A surface built mostly from helices poses a particular chemical problem. Its backbone hydrogen bonds are largely satisfied within the helices, so a binder has to work mainly with side chains, covering the nonpolar ones without stranding polar groups away from water. Here that surface belongs to ribonuclease VapC from Pseudomonadota, and the binder is a 115-residue nanobody with three binding loops, CDR1, CDR2 and CDR3.

Target sequence: MLIDTDVLIWMTRGHAAAAARLQLISPWRISAVTYIELVQGCRDKQELKRIKQGLAQCDTCIVPVTASISARAMDLVDIYALSHNMQLGDALIAATALEHGNTVLTANAKHFGPVDGLRIELFTP

Starting nanobody: QLQLVESGGGLVQAGGSMRLSCAASRNIGIGPTGWHRQAPGKQRELVAKIVFFLADYADSVKGRFTISRDNTKNTVYLQMNSLKVEDTAVYYCAAYDAQEKRTYWGQGTQVTVSS

This is the structural model for those sequences.
């Protein structure tokens, strides 16, 4: 399962249901894009240290953006950017999931719903 | 059932320090865990909460209290520094159990701060 950034953000905001769902996953898999977005969202160095510590405690696998994933993401935005306002992060996450055959765990199915062949698990609080 | 056992409470002089421990009967993971307190004649109030590894505090304790989690020991701690008489309360540990989708509470530990 590939974990979308938004589910992790819900957990970091203290939502019990997000934390509960995430702790049933072992190991965690996230895109390098998700890692970057989490770091960018940190308010200070202490929060960054705690995020990194927590990712390690969950045996987090950070999936790199490879040349193949990059090319797939370009194809996805060619199809979906204008029709569905697909954003950079969503395209790279979807491309990663398609490349690895992962289901995406997300709080916003709208971001991924139009993507053919992509399996989605919706997280609802 | 998840069981939580608090320890470390007692009598302390104002300005002093005390560390509370909450031992869980199994791994509580990254879910919401925290400390609440109830002073005589008052409603139970949140003191500190930790989710994942990110902590939040009540304004009345910020800078004086620190919550931490050690999952290798299934234990959550509350370090209380610069204690005040108004910190006198029964302190309760609470943790969310993802399997049962409910919050469990410890029995409470008395903290008494004397002037």
């Amino acid at each position: 399962m590939l974990i979308d950034t938004d589910v992790l953000i819900w957990m970091t905001r203290g939502h019990a249901a997000a934390a509960a769902r995430l702790q049933l996953i072992s190991p965690w898999r996230i895109s390098a894009v998700t890692y970057i977005e989490l770091v960018q969202g940190c308010r200070d160095k202490q929060e960054l240290k705690r995020i990194k510590q927590g990712l390690a405690q969950c045996d987090t696998c950070i999936v790199p953006v490879t040349a193949s994933i990059s090319a797939r993401a370009m194809d996805l935005v060619d199809i979906y950017a204008l029709s569905h306002n697909m954003q950079l992060g969503d395209a790279l996450i979807a491309a990663t999931a398609l490349e690895h055959g992962n289901t995406v765990l997300t709080a916003n199915a709208k971001h991924f719903g139009p993507v053919d062949g992509l399996r989605i698990e919706l997280f609802t609080p | 059932q998840l069981q939580l056992v608090e320890s470390g409470g007692g009598l302390v002089q104002a300005g002093g320090s005390m560390r509370l421990s909450c031992a869980a009967s199994r791994n509580i993971g990254i879910g919401p865990t925290g400390w609440h307190r109830q002073a005589p004649g008052k409603q139970r109030e949140l003191v500190a909460k930790i989710v994942f590894f990110l902590a939040d505090y009540a304004d009345s304790v910020k800078g004086r209290f620190t919550i931490s989690r050690d999952n290798t020991k299934n234990t959550v701690y509350l370090q209380m520094n610069s204690l005040k008489v108004e910190d006198t309360a029964v302190y309760y540990c609470a943790a969310y159990d993802a399997q049962e989708k409910r919050t469990y509470w410890g029995q409470g530990t008395q903290v008494t701060v004397s002037s």

All structures and binding effects described here are computed estimates that await experimental confirmation. Residues are numbered sequentially along each chain, not by an antibody scheme. In each round a script changes the incumbent, the best binder so far, and the variant is compared with it.

Round 1 changes the binder's Phe53 to His, in CDR2. The starting design has no reliable placement on the target, so its residues have no contacts we can trust. As far as binding goes, the change is predicted to be detrimental. Histidine offers a smaller, more polar ring, but the variant cannot be placed either, so the cause is unknown. The starting design remains the incumbent.

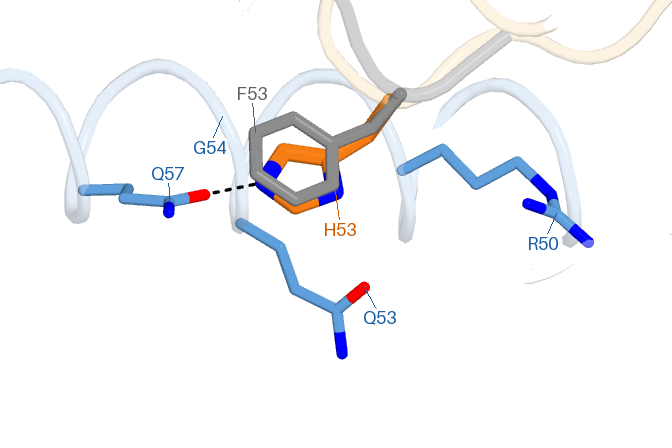
Binder Phe53 to His near target Arg50, Gly54 and Gln57, with the old side chain gray, the new one orange and target residues blue. In every panel, a dashed line is a polar contact in that particular model; the text goes by what most predictions agree on, which may be fewer bonds.

Round 2 changes the neighboring Phe52 to Val, again without known contacts. Carrying valine, the binder is expected to attach less firmly. A short, branched side chain has less surface to bury than an aromatic ring, though without a dependable complex that is only a possible explanation. Phe52 stays.

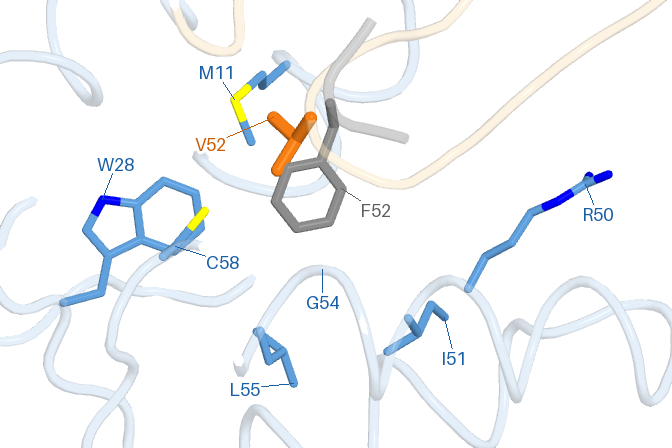
Binder Phe52 to Val, with target Met11, Trp28, Ile51 and Gly54.

Round 3 moves to CDR1, changing Gly29 to Met and Ile30 to Trp, two positions with no established partners. Modelled with the target, this variant seems a weaker binder and is dropped. Both changes add nonpolar bulk, yet the binder's position remains uncertain, and their effects cannot be separated.

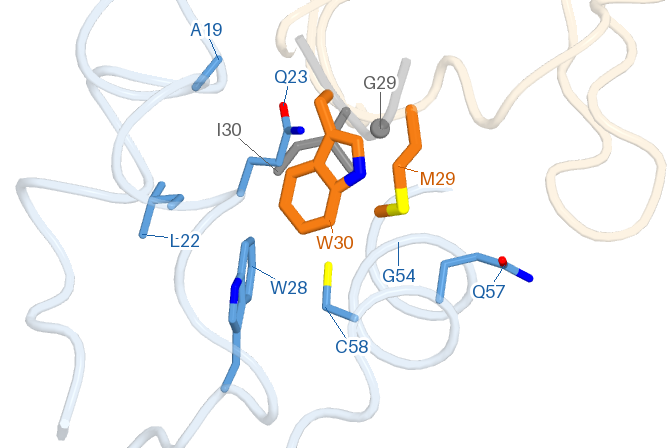
Binder Gly29 to Met and Ile30 to Trp, with target Ala19, Gln23, Trp28 and Cys58.

Round 4 pairs Ile30 to Trp with Tyr96 to Val in CDR3, adding an aromatic side chain to one loop and removing one from another. With these in place, the binder appears to underperform the incumbent in predicted binding. There are no reliable contacts, before or after, to explain why.

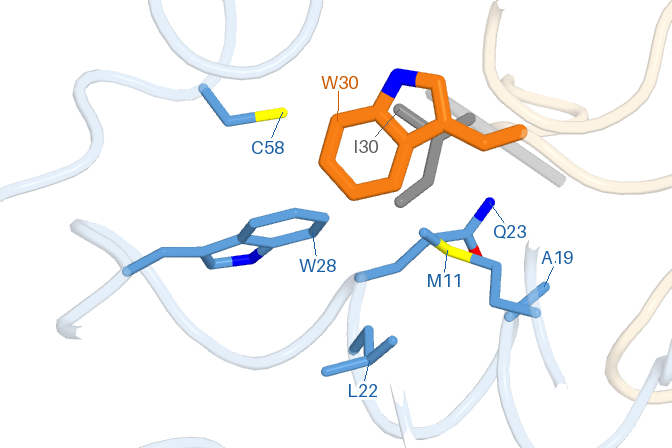
Binder Ile30 to Trp, with target Met11, Leu22, Gln23 and Trp28.

Round 5 changes Gly29 to Tyr and Ile30 to Phe, putting two rings side by side in CDR1. Computed binding is likely worse than the incumbent's. The complex is still unresolved, so we learn only that this way of enlarging the pair also fails to help.

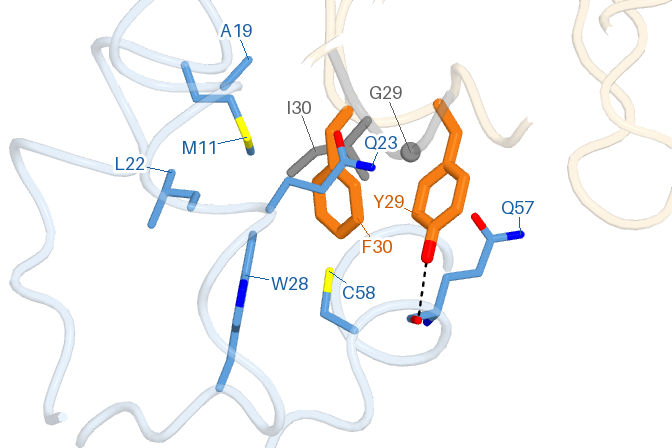
Binder Gly29 to Tyr and Ile30 to Phe, with target Gln23, Trp28, Gln57 and Cys58.

Round 6 changes Gly29 to Leu and Tyr96 to Lys, introducing a branched nonpolar group and a positive charge. The predicted outcome is a loss of binding. Neither design has a settled orientation from which to infer a cause, and the starting sequence is retained.

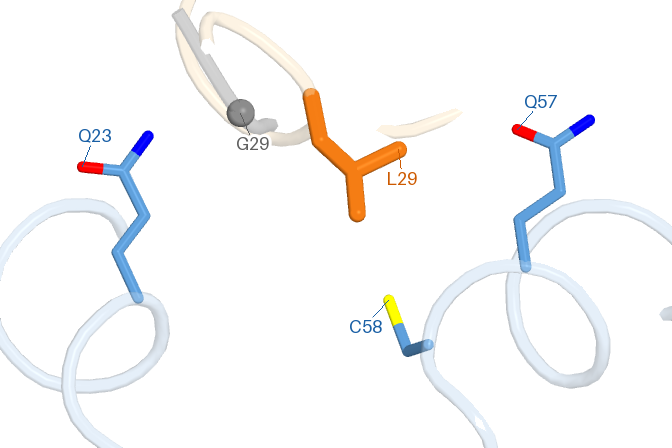
Binder Gly29 to Leu, with target Gln23, Gln57 and Cys58.

Round 7 changes Pro32 to Leu in CDR1 and Gln99 to Arg in CDR3, neither with known contacts. For predicted binding, the pair is highly beneficial, and this variant becomes the incumbent. The binder now has a defined position, with Leu32 against target Ala16 and Arg99 making no consistent contact. Replacing proline may free the loop's backbone while supplying a nonpolar partner for alanine's methyl group, but the two changes arrive together and must share the credit.

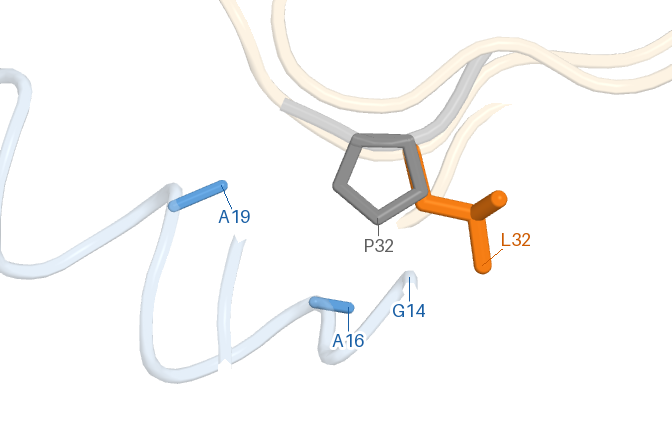
Binder Pro32 to Leu, with target Gly14, Ala16 and Ala19.

Round 8 changes Phe53 to Tyr. In the new incumbent, the phenylalanine lies against target Gly54 and Gln57. Carrying tyrosine, the binder is predicted to hold less firmly, so Phe53 stays. Tyrosine touches the same two residues, and the contacts alone do not explain the loss. Since histidine also fares worse, added polarity may be unwelcome where a ring covers the helix at a glycine.

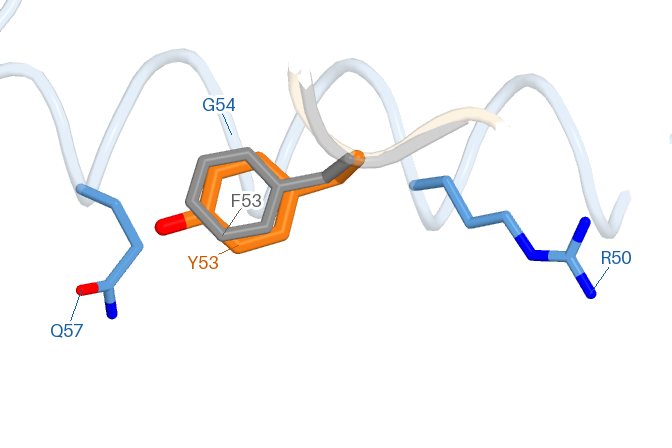
Binder Phe53 to Tyr, with target Arg50, Gly54 and Gln57.

Round 9 changes Gly31 to Leu and Phe53 to Leu. The glycine only grazes target Ala19 and Gln23, while the ring covers target Gly54 and Gln57. The modelled variant seems a much weaker binder and can no longer be placed reliably. Leucine might crowd position 31 or substitute poorly for a flat ring at 53; this round cannot distinguish the two.

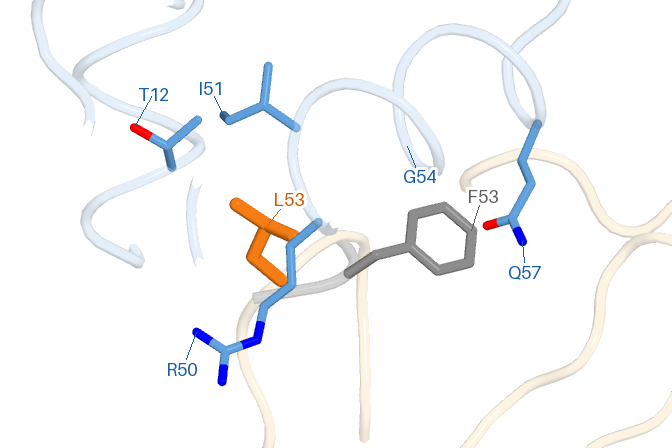
Binder Phe53 to Leu, with target Arg50, Ile51, Gly54 and Gln57.

Round 10 changes Ile30 to Phe alone. The isoleucine sits among target Ala19, Gln23 and Trp28, and its backbone forms a hydrogen bond to that glutamine. With phenylalanine in place, predicted binding falls far short of the incumbent's, and the defined orientation is lost. Both side chains are hydrophobic, so size or shape is the likely problem: the ring may not fit where isoleucine does.

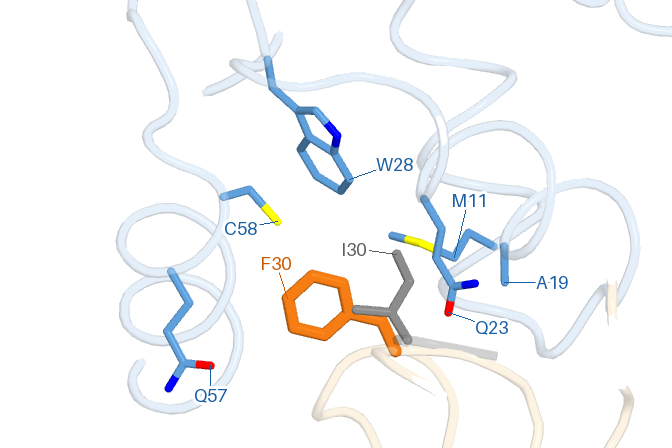
Binder Ile30 to Phe, with target Met11, Ala19, Gln23 and Trp28.

Round 11 changes Leu54 to Asn and Asp56 to Glu in CDR2. The leucine contacts target Thr12, Arg50 and Ile51, while the aspartate has no steady partner. Computed binding is likely better than the incumbent's, and both changes are carried forward.

Asn54 meets a different patch, target Arg13 and Gly14, while Glu56 has no steady partner either. Binder Ile30 gains contact with target Met11, binder Val51 with target Ala16, and binder Phe52 with target Thr12. In exchange, Ile30 loses its hydrogen bond to target Gln23, Phe52 leaves target Trp28, and Phe53 leaves target Gly54. The binder seems to reseat itself, perhaps because a small polar amide suits the place where the target's helix gives way to a loop.

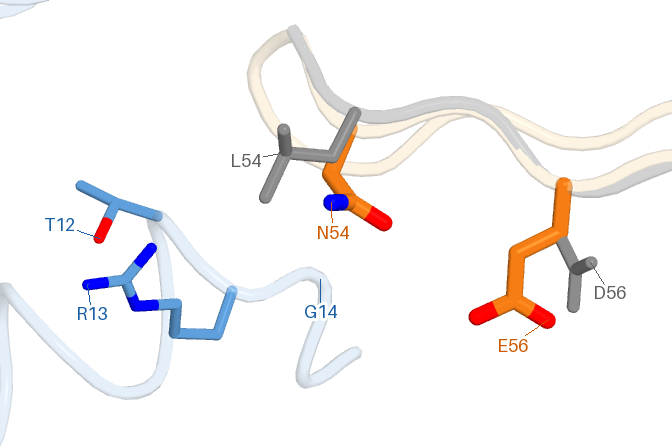
Binder Leu54 to Asn and Asp56 to Glu, with the old binder laid onto the new pose beside target Thr12, Arg13 and Gly14.

Round 12 changes Ala98 to Ile in CDR3, where the alanine rests against target Ala20 and Leu24. The outcome is a large predicted loss of binding, with no trustworthy complex, and Ala98 stays. A methyl group may already fill the space against this helix. If so, a branched side chain would push the surfaces apart, however well its nonpolar character matches them.

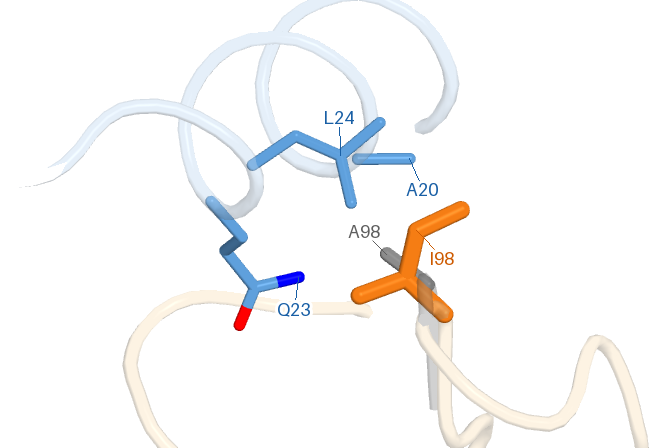
Binder Ala98 to Ile, with target Ala20, Gln23 and Leu24.

Round 13 changes Gly31 to Leu and Arg99 to Glu. The glycine still brushes target Ala19 and Gln23, and the arginine now leans on target Leu24. In terms of binding, the pair is predicted to be severely detrimental, leaving no clear placement. Leu31 has now appeared in two large losses, which suggests crowding, but the charge reversal at 99 could also be responsible.

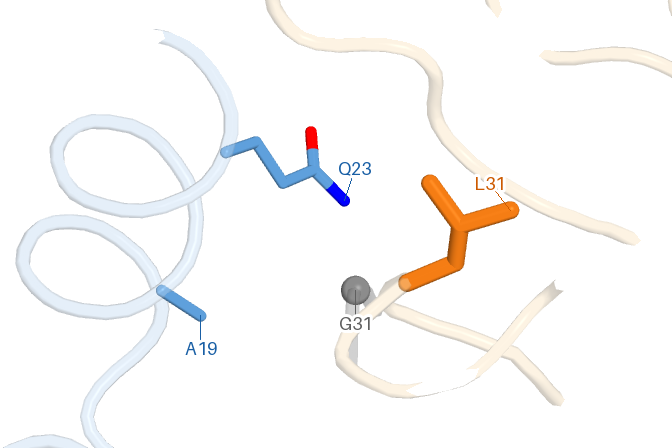
Binder Gly31 to Leu, with target Ala19 and Gln23.

Round 14 changes Val51 to Tyr and Phe52 to Gln. The valine touches target Gly14 and Ala16, and the phenylalanine spans target Met11, Thr12, Arg50, Ile51 and Gly54. Carrying both changes, the binder is expected to attach far less firmly, and its position becomes uncertain. Tyrosine may be too large for valine's niche, and glutamine may poorly replace a ring that bridges two helices.

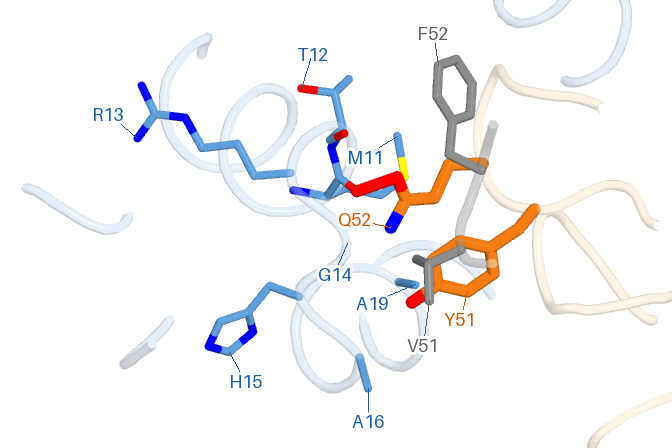
Binder Val51 to Tyr and Phe52 to Gln, with target Met11, Thr12, Gly14 and Ala16.

Round 15 changes Asn27 to Glu in CDR1 and Phe52 to Arg. The asparagine forms a hydrogen bond to target Gln57, and the ring occupies the site between helices just described. In the model, this variant seems a far weaker binder, with no dependable contacts. Burying arginine's charge in the ring's place would probably be costly, although disturbing the hydrogen bond may contribute too.

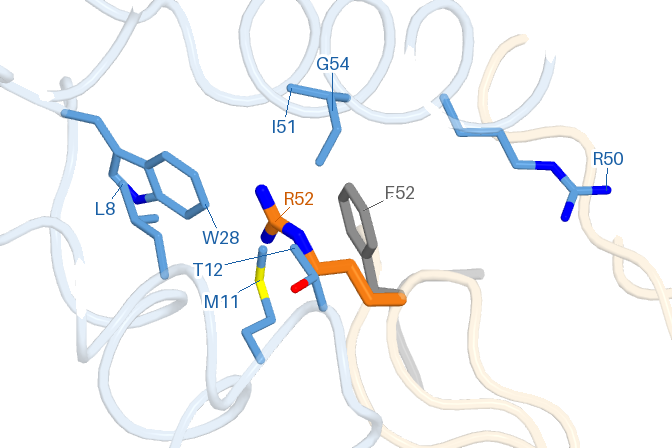
Binder Phe52 to Arg, with the variant laid onto the earlier design's pose near target Met11, Thr12, Trp28 and Arg50.

Round 16 changes Gly31 to Lys and Val51 to Lys. The glycine lies just within reach of target Ala19 and Gln23, and the valine meets target Gly14 and Ala16. With both lysines, the binder appears to trail the incumbent badly in predicted binding. No credible complex emerges. Long, charged side chains may find neither room nor enough water against this closely approached surface.

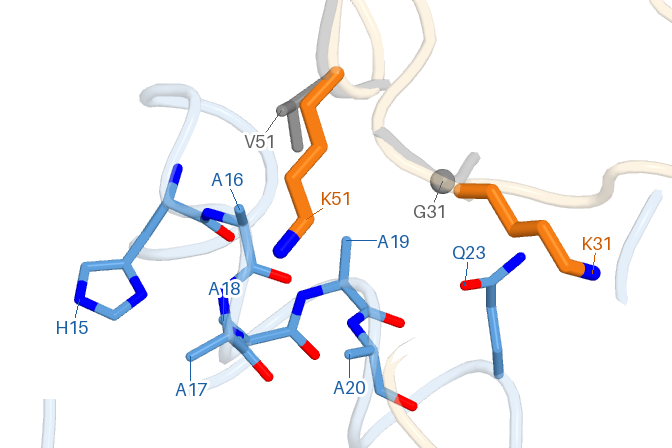
Binder Gly31 to Lys and Val51 to Lys, with the variant laid onto the earlier design's pose near target His15, Ala16, Ala19 and Gln23.

Round 17 changes Asn54 to Leu while keeping Glu56. The asparagine lies against target Arg13 and Gly14. Computed binding is likely worse than the incumbent's, so Asn54 stays. Leucine returns to target Thr12, Arg50 and Ile51, and the surrounding contact shifts of round 11 all reverse. This isolates position 54: with Glu56 held constant, asparagine is favored and accounts for the reseating. Whether Glu56 adds anything remains open.

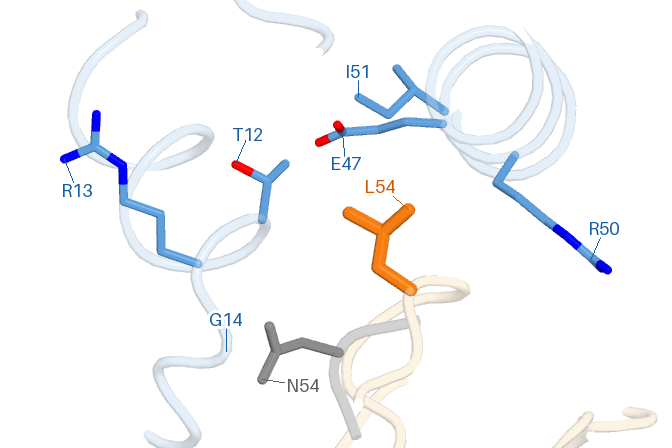
Binder Asn54 to Leu, with target Thr12, Arg13, Gly14, Arg50 and Ile51.

Round 18 changes Ile30 to Pro. The isoleucine currently contacts target Met11, Gln23, Trp28 and Cys58. The outcome is a large predicted gain in binding, and the variant becomes the incumbent.

Proline keeps those partners and adds target Ala19. Binder Phe52 regains target Trp28 while releasing target Ile51, and backbone hydrogen bonds appear between binder Asn71 and target Gln57 and between binder Tyr96 and target Gln23. Proline's compact ring may fit where phenylalanine's does not, and its restricted backbone may hold CDR1 in a shape that lets other parts of the binder settle closer.

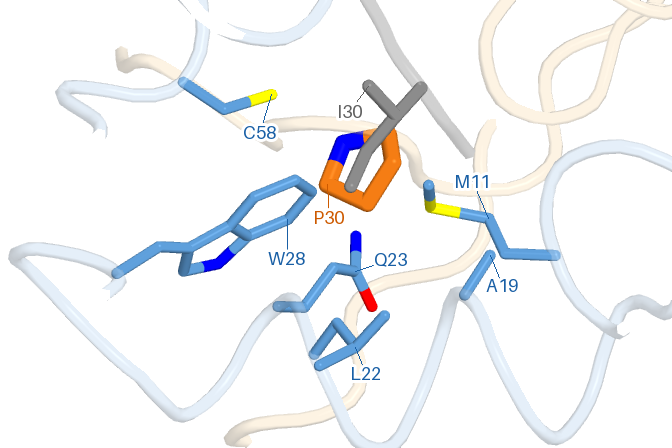
Binder Ile30 to Pro, with target Met11, Ala19, Gln23, Trp28 and Cys58.

Round 19 changes Ile28 to Glu and Gly29 to Leu. The isoleucine makes a backbone hydrogen bond to target Gln23, and the glycine skims target Cys58. For binding, the pair is predicted to be strongly detrimental, and it is discarded. The variant has no reliable placement. Glutamate could in principle keep a backbone bond, so the cause may be its charge, leucine's bulk, or the loss of a turn that needs glycine.

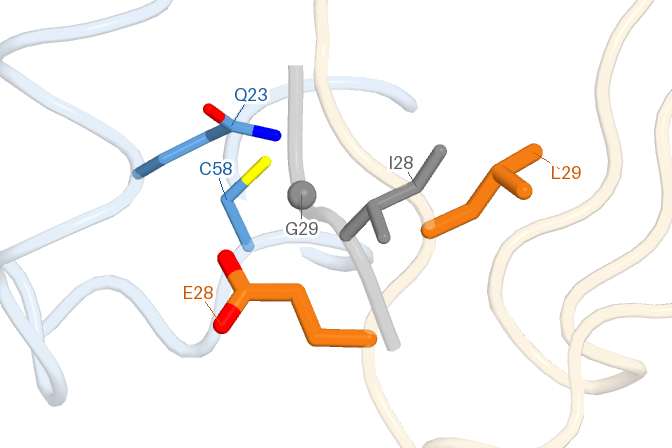
Binder Ile28 to Glu and Gly29 to Leu, with the variant laid onto the earlier design's pose near target Gln23 and Cys58.

The best design overall is the one from round 18. It carries Ile30 to Pro, Pro32 to Leu, Leu54 to Asn, Asp56 to Glu and Gln99 to Arg, has a confidently modelled interface, and is predicted to bind far better than the start.

Final nanobody: QLQLVESGGGLVQAGGSMRLSCAASRNIGPGLTGWHRQAPGKQRELVAKIVFFNAEYADSVKGRFTISRDNTKNTVYLQMNSLKVEDTAVYYCAAYDAREKRTYWGQGTQVTVSS

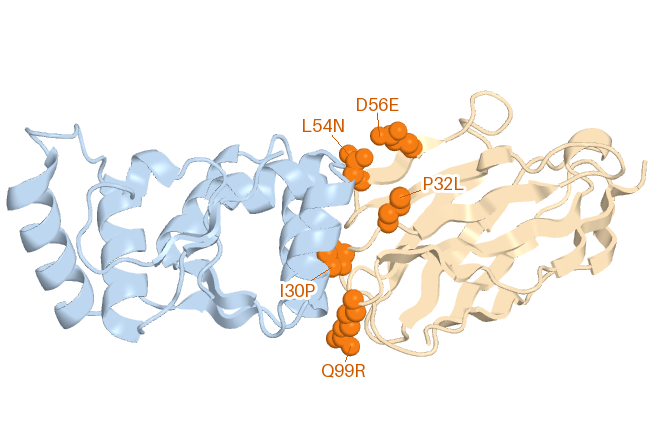
The whole final complex, with the target pale blue, the binder pale orange and side chains that differ from the start as orange spheres.

Against this target, the predictions favor compact nonpolar side chains that fit closely. In CDR1, that means proline at 30 for the patch around target Met11, Ala19, Trp28 and Cys58, and leucine at 32 against target Ala16. In CDR3, it means alanine at 98 against target Ala20 and Leu24. Binder Arg99 also reaches that leucine, though its contribution is never separated from that of Leu32.

In CDR2, the favored design keeps valine at 51 beside target Gly14 and Ala16, and phenylalanines at 52 and 53 around target Gly54, with the first also reaching target Met11, Thr12 and Trp28. Position 54 does better with a small polar asparagine than with leucine. Two target glutamines supply the polar anchors: Gln23 makes backbone hydrogen bonds with binder Ile28, Tyr96 and Ala98, and Gln57 does so with Asn71 of the binder's framework, so preserving backbone shape probably matters too.

The predictions argue against an aromatic ring at binder position 30, a bulky branched residue at 98, more polar rings at 53, and giving up the ring at 52. Less certainly, because the evidence comes from paired changes, they discourage replacing the glycines at 29 and 31, enlarging Val51, or placing acidic residues at 27, 28 and 99. Extra hydrophobic surface seems to help only where the target leaves room for it.